# Side-chain chemistry for a minibinder against ribosomal protein L25

This site on 50S ribosomal protein L25 from Micrococcaceae mixes acidic, basic and amide side chains with exposed aromatic rings and prolines. Covering it means displacing water from polar groups, a cost that a binder has to recover through its own contacts.

The starting design is a 63-residue minibinder with two helices. Each variant is made from the best design so far, called the baseline, and compared with it. All structures and outcomes here are computed, and none has been confirmed by experiment.

Target sequence: MSEIKITAEPRTDFGKGYARRIRAVGDIPAVIYGNGKEPKHVTLPGHETTLAVRNKDVVLVIEVDGEQFKTRVQDIQRHPIRPELQHIDLLFVD

Starting binder: GGEEEEEEELMEEYVARTNANFQMTLAMARRAGDDPAAKRRIYEAYNRNMRETMRMFSAAQQQ

A model of the two together, with the target as the first chain:
């Protein structure tokens, strides 16, 4: 089982079109939830994340605001025509 | 428009629903105060809502 560390930025703006702006610079909007914990919206670096999730059994160690959270991929929303990942759902793992 | 424009609209709707679910969940958790059991139920409801949102998006994308 491999663990891959990804540095994420917390989401601070929930305005309309935010996800589109994130993807425009090559990054991926994501949400982390589950395990009875408070959900978190983050921005993931596009290239690193795309490579990391090629194996959906990967454990992503998400670092945001100096804290680290182990997660696994619940679902990936892909563009049907373009190769970019549009959004990722992550689950908290203990 | 084209299929690219329609797909972008689907993604924006997905993002809007996940954001609305997130904001509602935070508001409910804030109102729950120091009640860990209530907060856990609120976050579990968020999880269920997210699973439904994923199903709706997947179904719409296949049309």
């Amino acid at each position: 089982m491999s663990e891959i560390k990804i540095t994420a930025e917390p989401r601070t703006d929930f305005g309309k079109g935010y996800a589109r702006r994130i993807r425009a610079v090559g990054d991926i909007p994501a949400v982390i939830y589950g395990n009875g914990k408070e959900p978190k919206h983050v921005t993931l670096p596009g290239h690193e994340t795309t490579l990391a999730v090629r194996n959906k059994d990967v454990v992503l160690v998400i670092e945001v605001d100096g804290e680290q959270f182990k997660t696994r991929v619940q679902d990936i929303q892909r563009h049907p025509i373009r190769p970019e990942l549009q959004h990722i759902d992550l689950l908290f793992v203990d | 428009g084209g299929e690219e424009e329609e797909e972008e609209e689907l993604m924006e709707e997905y993002v809007a629903r996940t954001n609305a679910n997130f904001q509602m969940t935070l508001a409910m958790a804030r109102r729950a105060g120091d009640d860990p059991a209530a907060k856990r139920r609120i976050y579990e409801a968020y999880n269920r809502n997210m699973r439904e949102t994923m199903r709706m998006f997947s179904a719409a994308q296949q049309q």

## 1. Positions 7 and 23

E to P at position 7 with Q to F at position 23: no predicted effect on binding. The proline keeps the contact with target P80 and adds H79, while the phenylalanine settles against target F14. This extra packing brings no net gain, so the starting design remains the baseline.

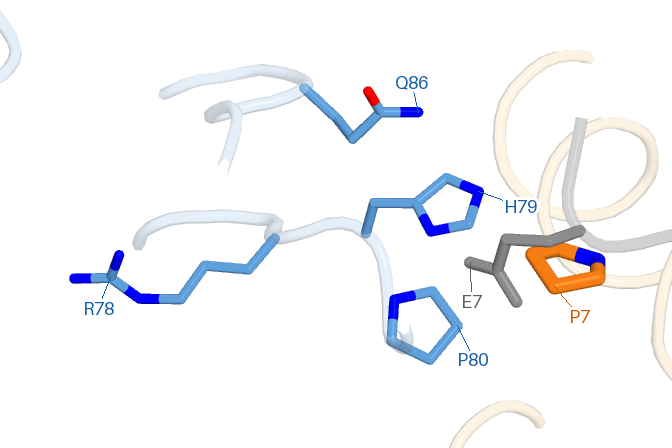
E to P at position 7 near target H79 and P80, with the old side chain gray, the new one orange and target residues blue. These views use one predicted model apiece and draw its polar contacts as dashes; only those that persist from model to model count as bonds in the text.

## 2. Positions 19 and 40

Should the binder carry N to D at position 19 and R to M at position 40, its predicted affinity holds steady. The aspartate gains a salt bridge to target R11, and the methionine rests on target G36. Binder E8 loses its bridge to target R23, possibly offsetting those gains. Neither substitution is kept.

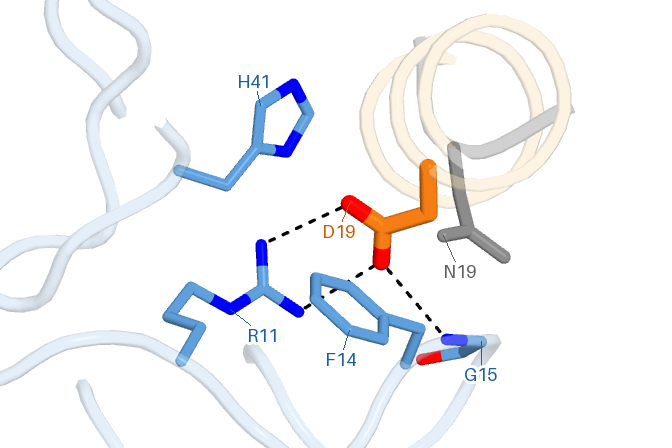
N to D at position 19, with target R11, F14, G15 and H41.

## 3. Positions 14 and 58

With Y to F at position 14 and S to R at position 58, the binder is expected to bind more avidly. Removing the hydroxyl sacrifices hydrogen bonds to target Q77 and D89, but the ring still lies against Q77 and H87. The arginine pairs with target D75, where serine made no lasting contact. Either change could be responsible, and both enter the baseline.

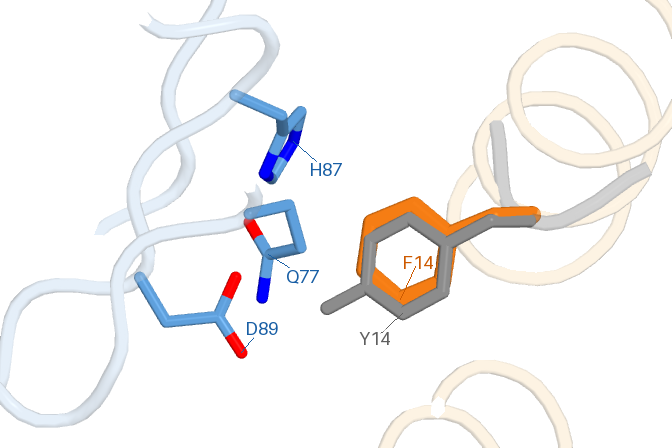
Y to F at position 14, with target Q77, H87 and D89.

## 4. Positions 50 and 57

When M to Q at position 50 and F to Y at position 57 are introduced, predicted binding improves greatly. Glutamine keeps the packing against target Y33 and adds a hydrogen bond to D89. Tyrosine likewise stays on target Q77 and adds a bond to Q86. Both appear to satisfy polar groups without giving up packing, and both are carried forward.

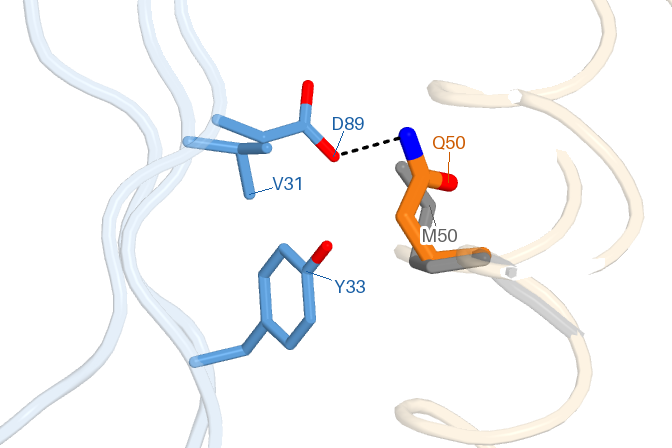
M to Q at position 50, with target V31, Y33 and D89.

## 5. Positions 8 and 25

E to D at position 8 with T to P at position 25: strongly unfavorable in the prediction. The aspartate gains a salt bridge to target R23, but position 25 loses its hold on target P39. Proline lacks a backbone amide hydrogen, so it may also distort the first helix.

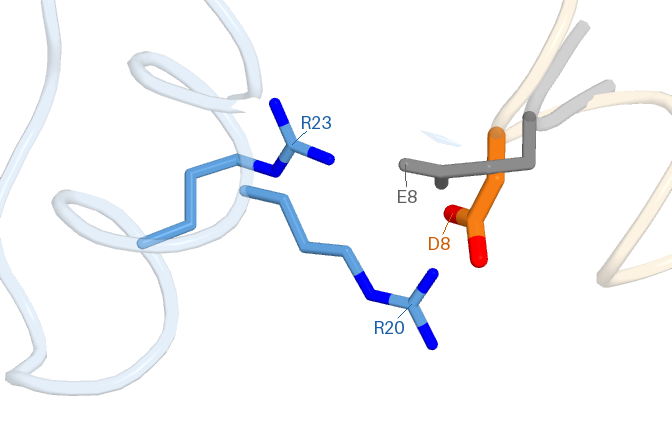
E to D at position 8, with target R20 and R23.

## 6. Positions 12 and 57

Should the binder carry E to H at position 12 and Y to L at position 57, its computed affinity falls. Histidine gives up the salt bridge to target R20. Leucine still touches target Q77 but has no hydroxyl to offer Q86. Either lost polar contact could contribute.

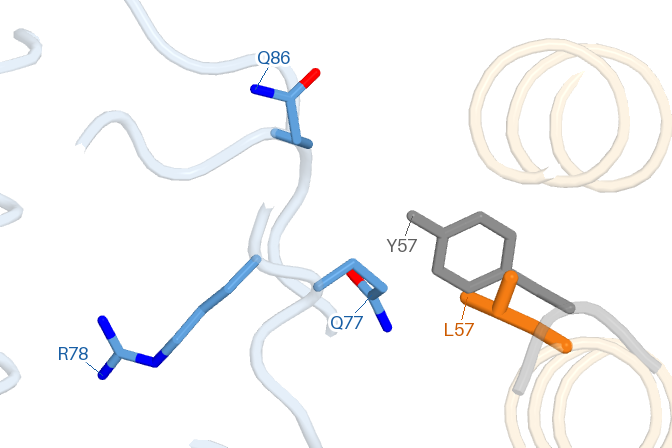
Y to L at position 57, with target Q77, R78 and Q86.

## 7. Positions 11 and 50

With M to L at position 11 and Q to A at position 50, the binder is predicted to bind far less avidly. Packing against target Q86 and Y33 survives, but alanine cannot hydrogen-bond to D89. Binder E7 and Y57 also lose their bonds to target Q86, suggesting that packing alone is a poor replacement here.

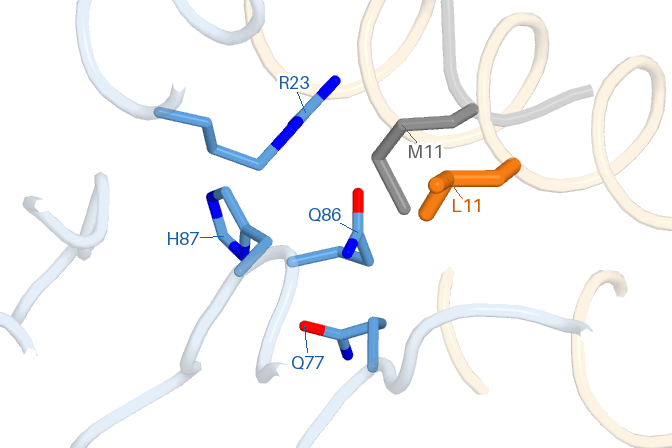
M to L at position 11, with target Q86 and H87.

## 8. Positions 58 and 61

When R to L at position 58 and Q to F at position 61 are introduced, modelled binding declines sharply. A salt bridge to target D75 and a hydrogen bond to the R78 backbone give way to nonpolar contacts with target Q77 and P80. These apparently fail to repay the lost polar pairing.

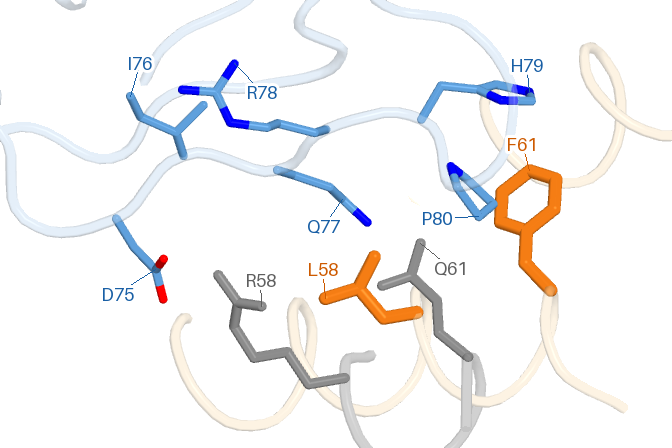
R to L at position 58 and Q to F at position 61, along target D75 through P80.

## 9. Positions 8 and 15

E to W at position 8 with V to I at position 15: computed to be unfavorable. Tryptophan reaches target H79, R82 and Q86, while isoleucine trades target Y18 for H87. Binder E7 and Y57 lose their hydrogen bonds to target Q86, perhaps because the large ring crowds them.

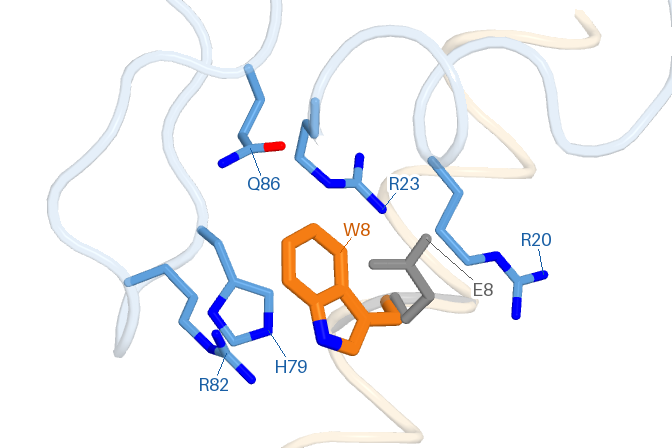
E to W at position 8, with target H79, R82 and Q86.

## 10. Positions 50 and 58

Should the binder carry Q to N at position 50 and R to Y at position 58, its predicted affinity drops steeply. Asparagine still bonds to target D89, and tyrosine replaces the salt bridge to target D75 with hydrogen bonding and packing. The lost charge may matter, but the contacts do not readily explain so large a drop.

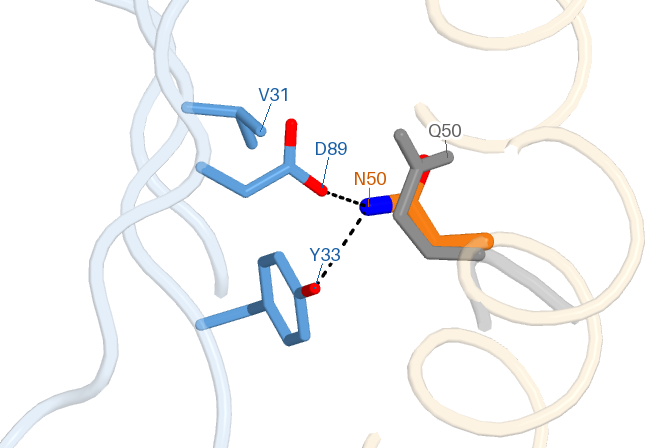
Q to N at position 50, with target Y33 and D89.

## 11. Positions 12 and 51

With E to N at position 12 and R to V at position 51, the binder is expected to bind much as before. Position 51 only grazes the target either way. Position 12 loses its salt bridge to target R20, which therefore looks dispensable and makes position 57 the likelier cause in variant 6. The baseline is unchanged.

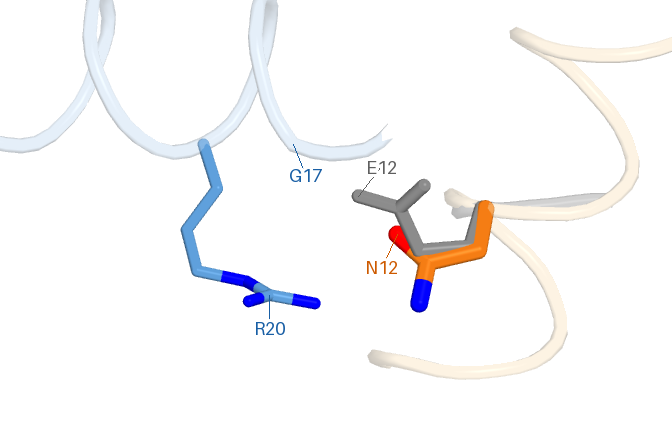
E to N at position 12, with target G17 and R20.

## 12. Positions 7 and 50

When E to Q at position 7 and Q to R at position 50 are introduced, predicted binding declines. Arginine forms a salt bridge with target D89, but binder positions 7 and 57 both lose their hydrogen bonds to target Q86. The new charge pair may not compensate for that loss, or arginine may fit less well.

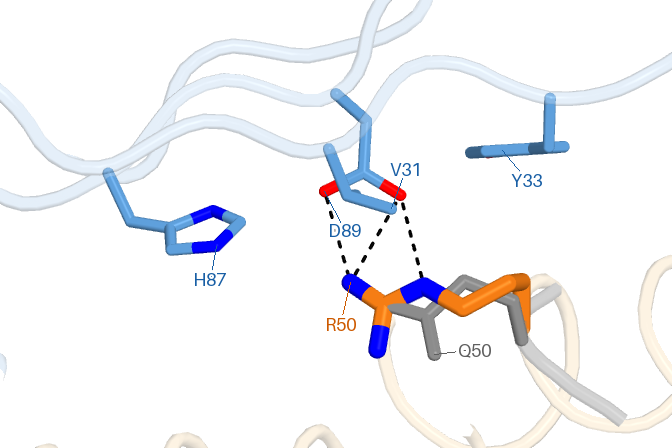
Q to R at position 50, with target Y33, H87 and D89.

## 13. Positions 11 and 51

M to D at position 11 with R to Y at position 51: predicted to be highly unfavorable. The binder cannot be placed reliably, so its new contacts are unknown. One plausible cause is the cost of burying a carboxylate where methionine lay against target Q86.

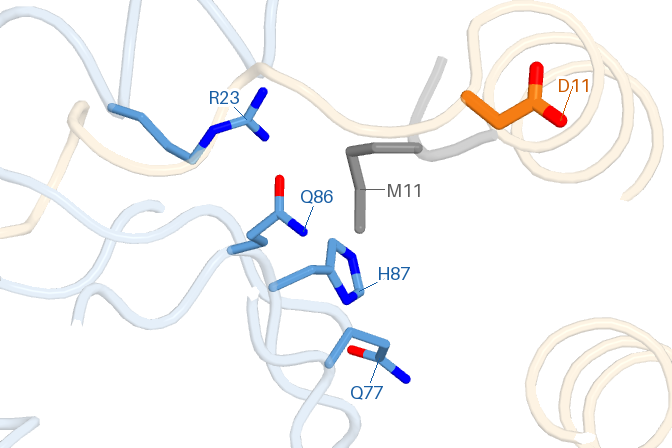
M to D at position 11, overlaid on the baseline pose near target Q86 and H87.

## 14. Positions 8 and 43

Should the binder carry E to M at position 8 and Y to F at position 43, its modelled affinity falls. The ring still covers the target loop from G36 to P39, and methionine picks up target H79. As with tryptophan at position 8, the hydrogen bonds to target Q86 disappear, which may explain the decline.

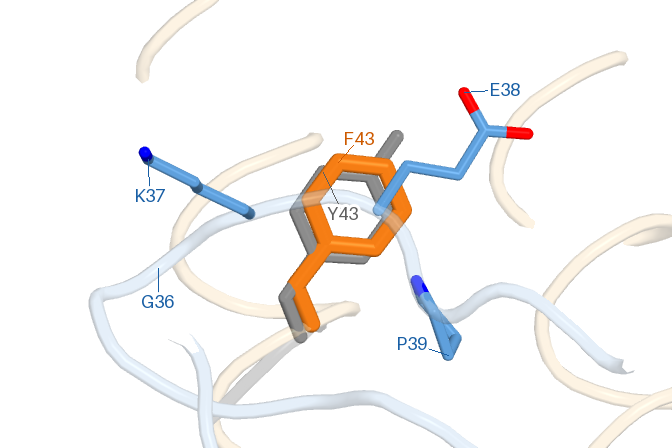
Y to F at position 43, along target G36 through P39.

## 15. Positions 15 and 50

With V to L at position 15 and Q to I at position 50, the binder is expected to bind much less avidly. Leucine shifts from target Y18 to P29 while keeping A19. Isoleucine stays on target Y33 but, like alanine, cannot bond to D89, a likely part of the penalty.

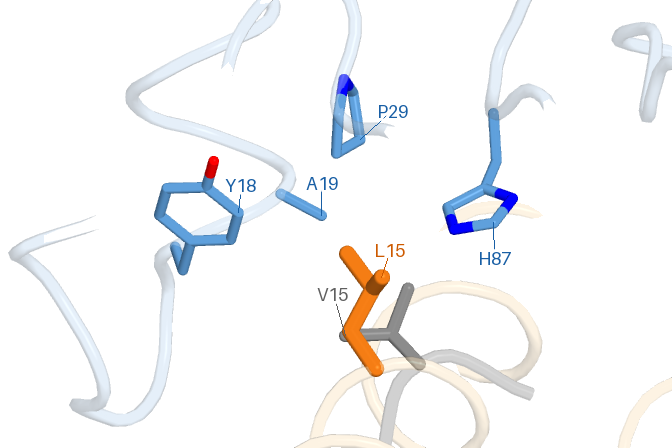
V to L at position 15, with target Y18, A19 and P29.

## 16. Positions 47 and 54

When N to P at position 47 and M to R at position 54 are introduced, predicted binding improves. Proline touches target Y33 as asparagine did. Arginine keeps methionine's packing against target Q74 and D75, adding salt bridges to D75 and D89 and a hydrogen bond to Y33. This charge match is the likelier source of the gain, though it is not tested alone. Both join the baseline.

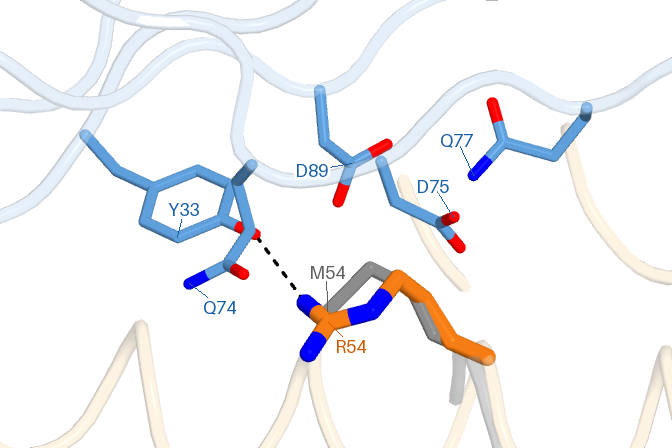
M to R at position 54, with target Y33, D75 and D89.

## 17. Positions 19 and 22

N to F at position 19 with F to M at position 22: no appreciable effect on computed binding. The new ring lies against target R11 and F14, while position 22 lets go of target F14 and keeps P39, K40 and H41. One ring may simply stand in for the other. Neither change is kept.

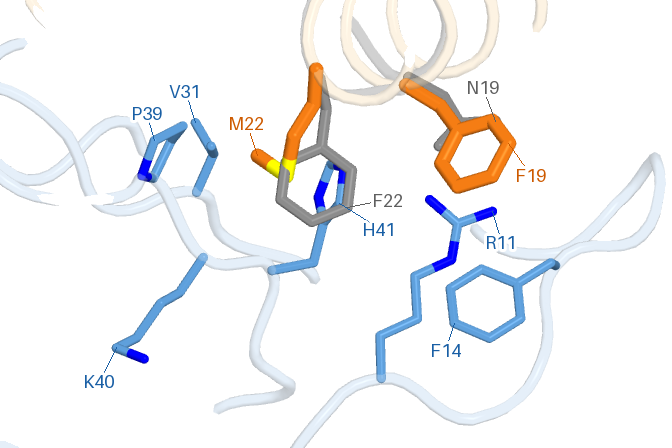
N to F at position 19 and F to M at position 22, with target R11, F14, P39 and H41.

## 18. Positions 7 and 26

Should the binder carry E to M at position 7 and L to F at position 26, its predicted affinity falls. Methionine retains only target P80, and the hydrogen bonds to target Q86 vanish again. Phenylalanine also loses leucine's contact with target E38, so either substitution could be responsible.

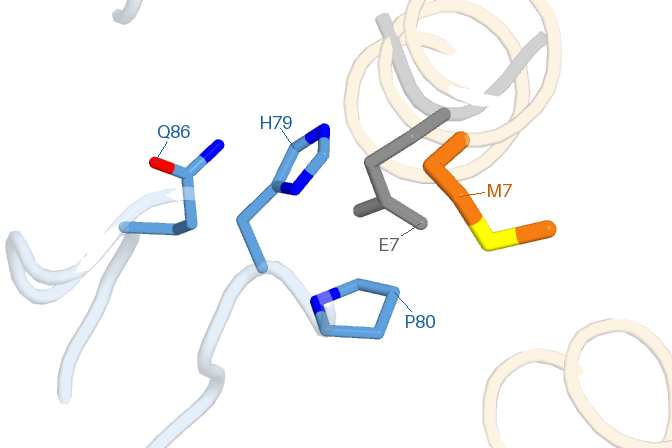
E to M at position 7, with target H79, P80 and Q86.

## 19. Positions 12 and 58

With E to Q at position 12 and R to N at position 58, the binder is expected to bind about as before. Position 12 has little contact to lose, but asparagine gives up the salt bridge to target D75 and a bond to the I76 backbone. Binder R54 now also pairs with that aspartate, which may cushion the loss. The baseline stands.

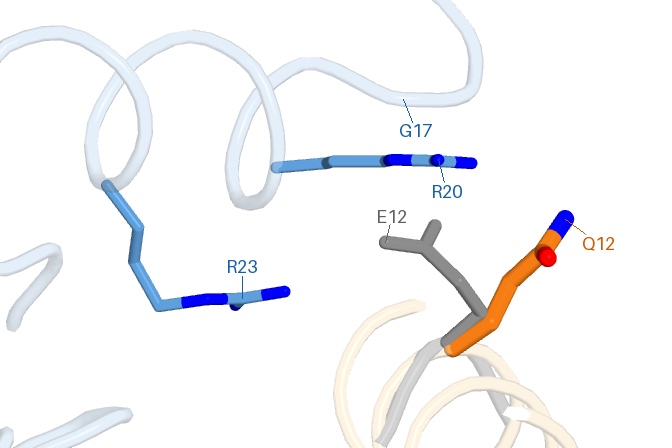
E to Q at position 12, with target G17, R20 and R23.

## What the target wants from a binder

The best design is variant 16, predicted to bind far better than the start. It carries F14, P47, Q50, R54, Y57 and R58.

Final binder: GGEEEEEEELMEEFVARTNANFQMTLAMARRAGDDPAAKRRIYEAYPRNQRETRRMYRAAQQQ

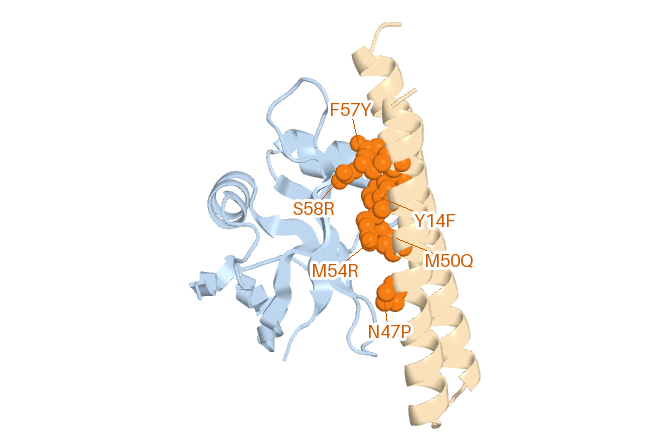
The final complex, with the target pale blue, the binder pale orange and side chains that differ from the start as orange spheres.

On the binder's second helix, the predictions favor side chains that both pack and make polar bonds. Glutamine at position 50 suits target Y33 and D89, while arginine at 54 bridges target D75 and D89. Arginine at 58 also pairs with target D75, but seems replaceable once binder R54 is present.

Tyrosine at 57 and glutamate at 7 are the favored partners for target Q86, and every variant seen to lose those hydrogen bonds fares worse. Binder M11 and F14 supply nonpolar packing nearby, while binder F22, Y43 and Y46 lay aromatic rings around target P39. Position 12 tolerates neutral amides.

Because the substitutions come in pairs, the cautions are inferences. The predictions argue against replacing glutamine at 50, adding charge at 11, placing large nonpolar groups at 8, putting proline at 25, or making 58 and 61 hydrophobic together. They favor keeping the existing packing while giving the polar groups on the target's strands a matching partner.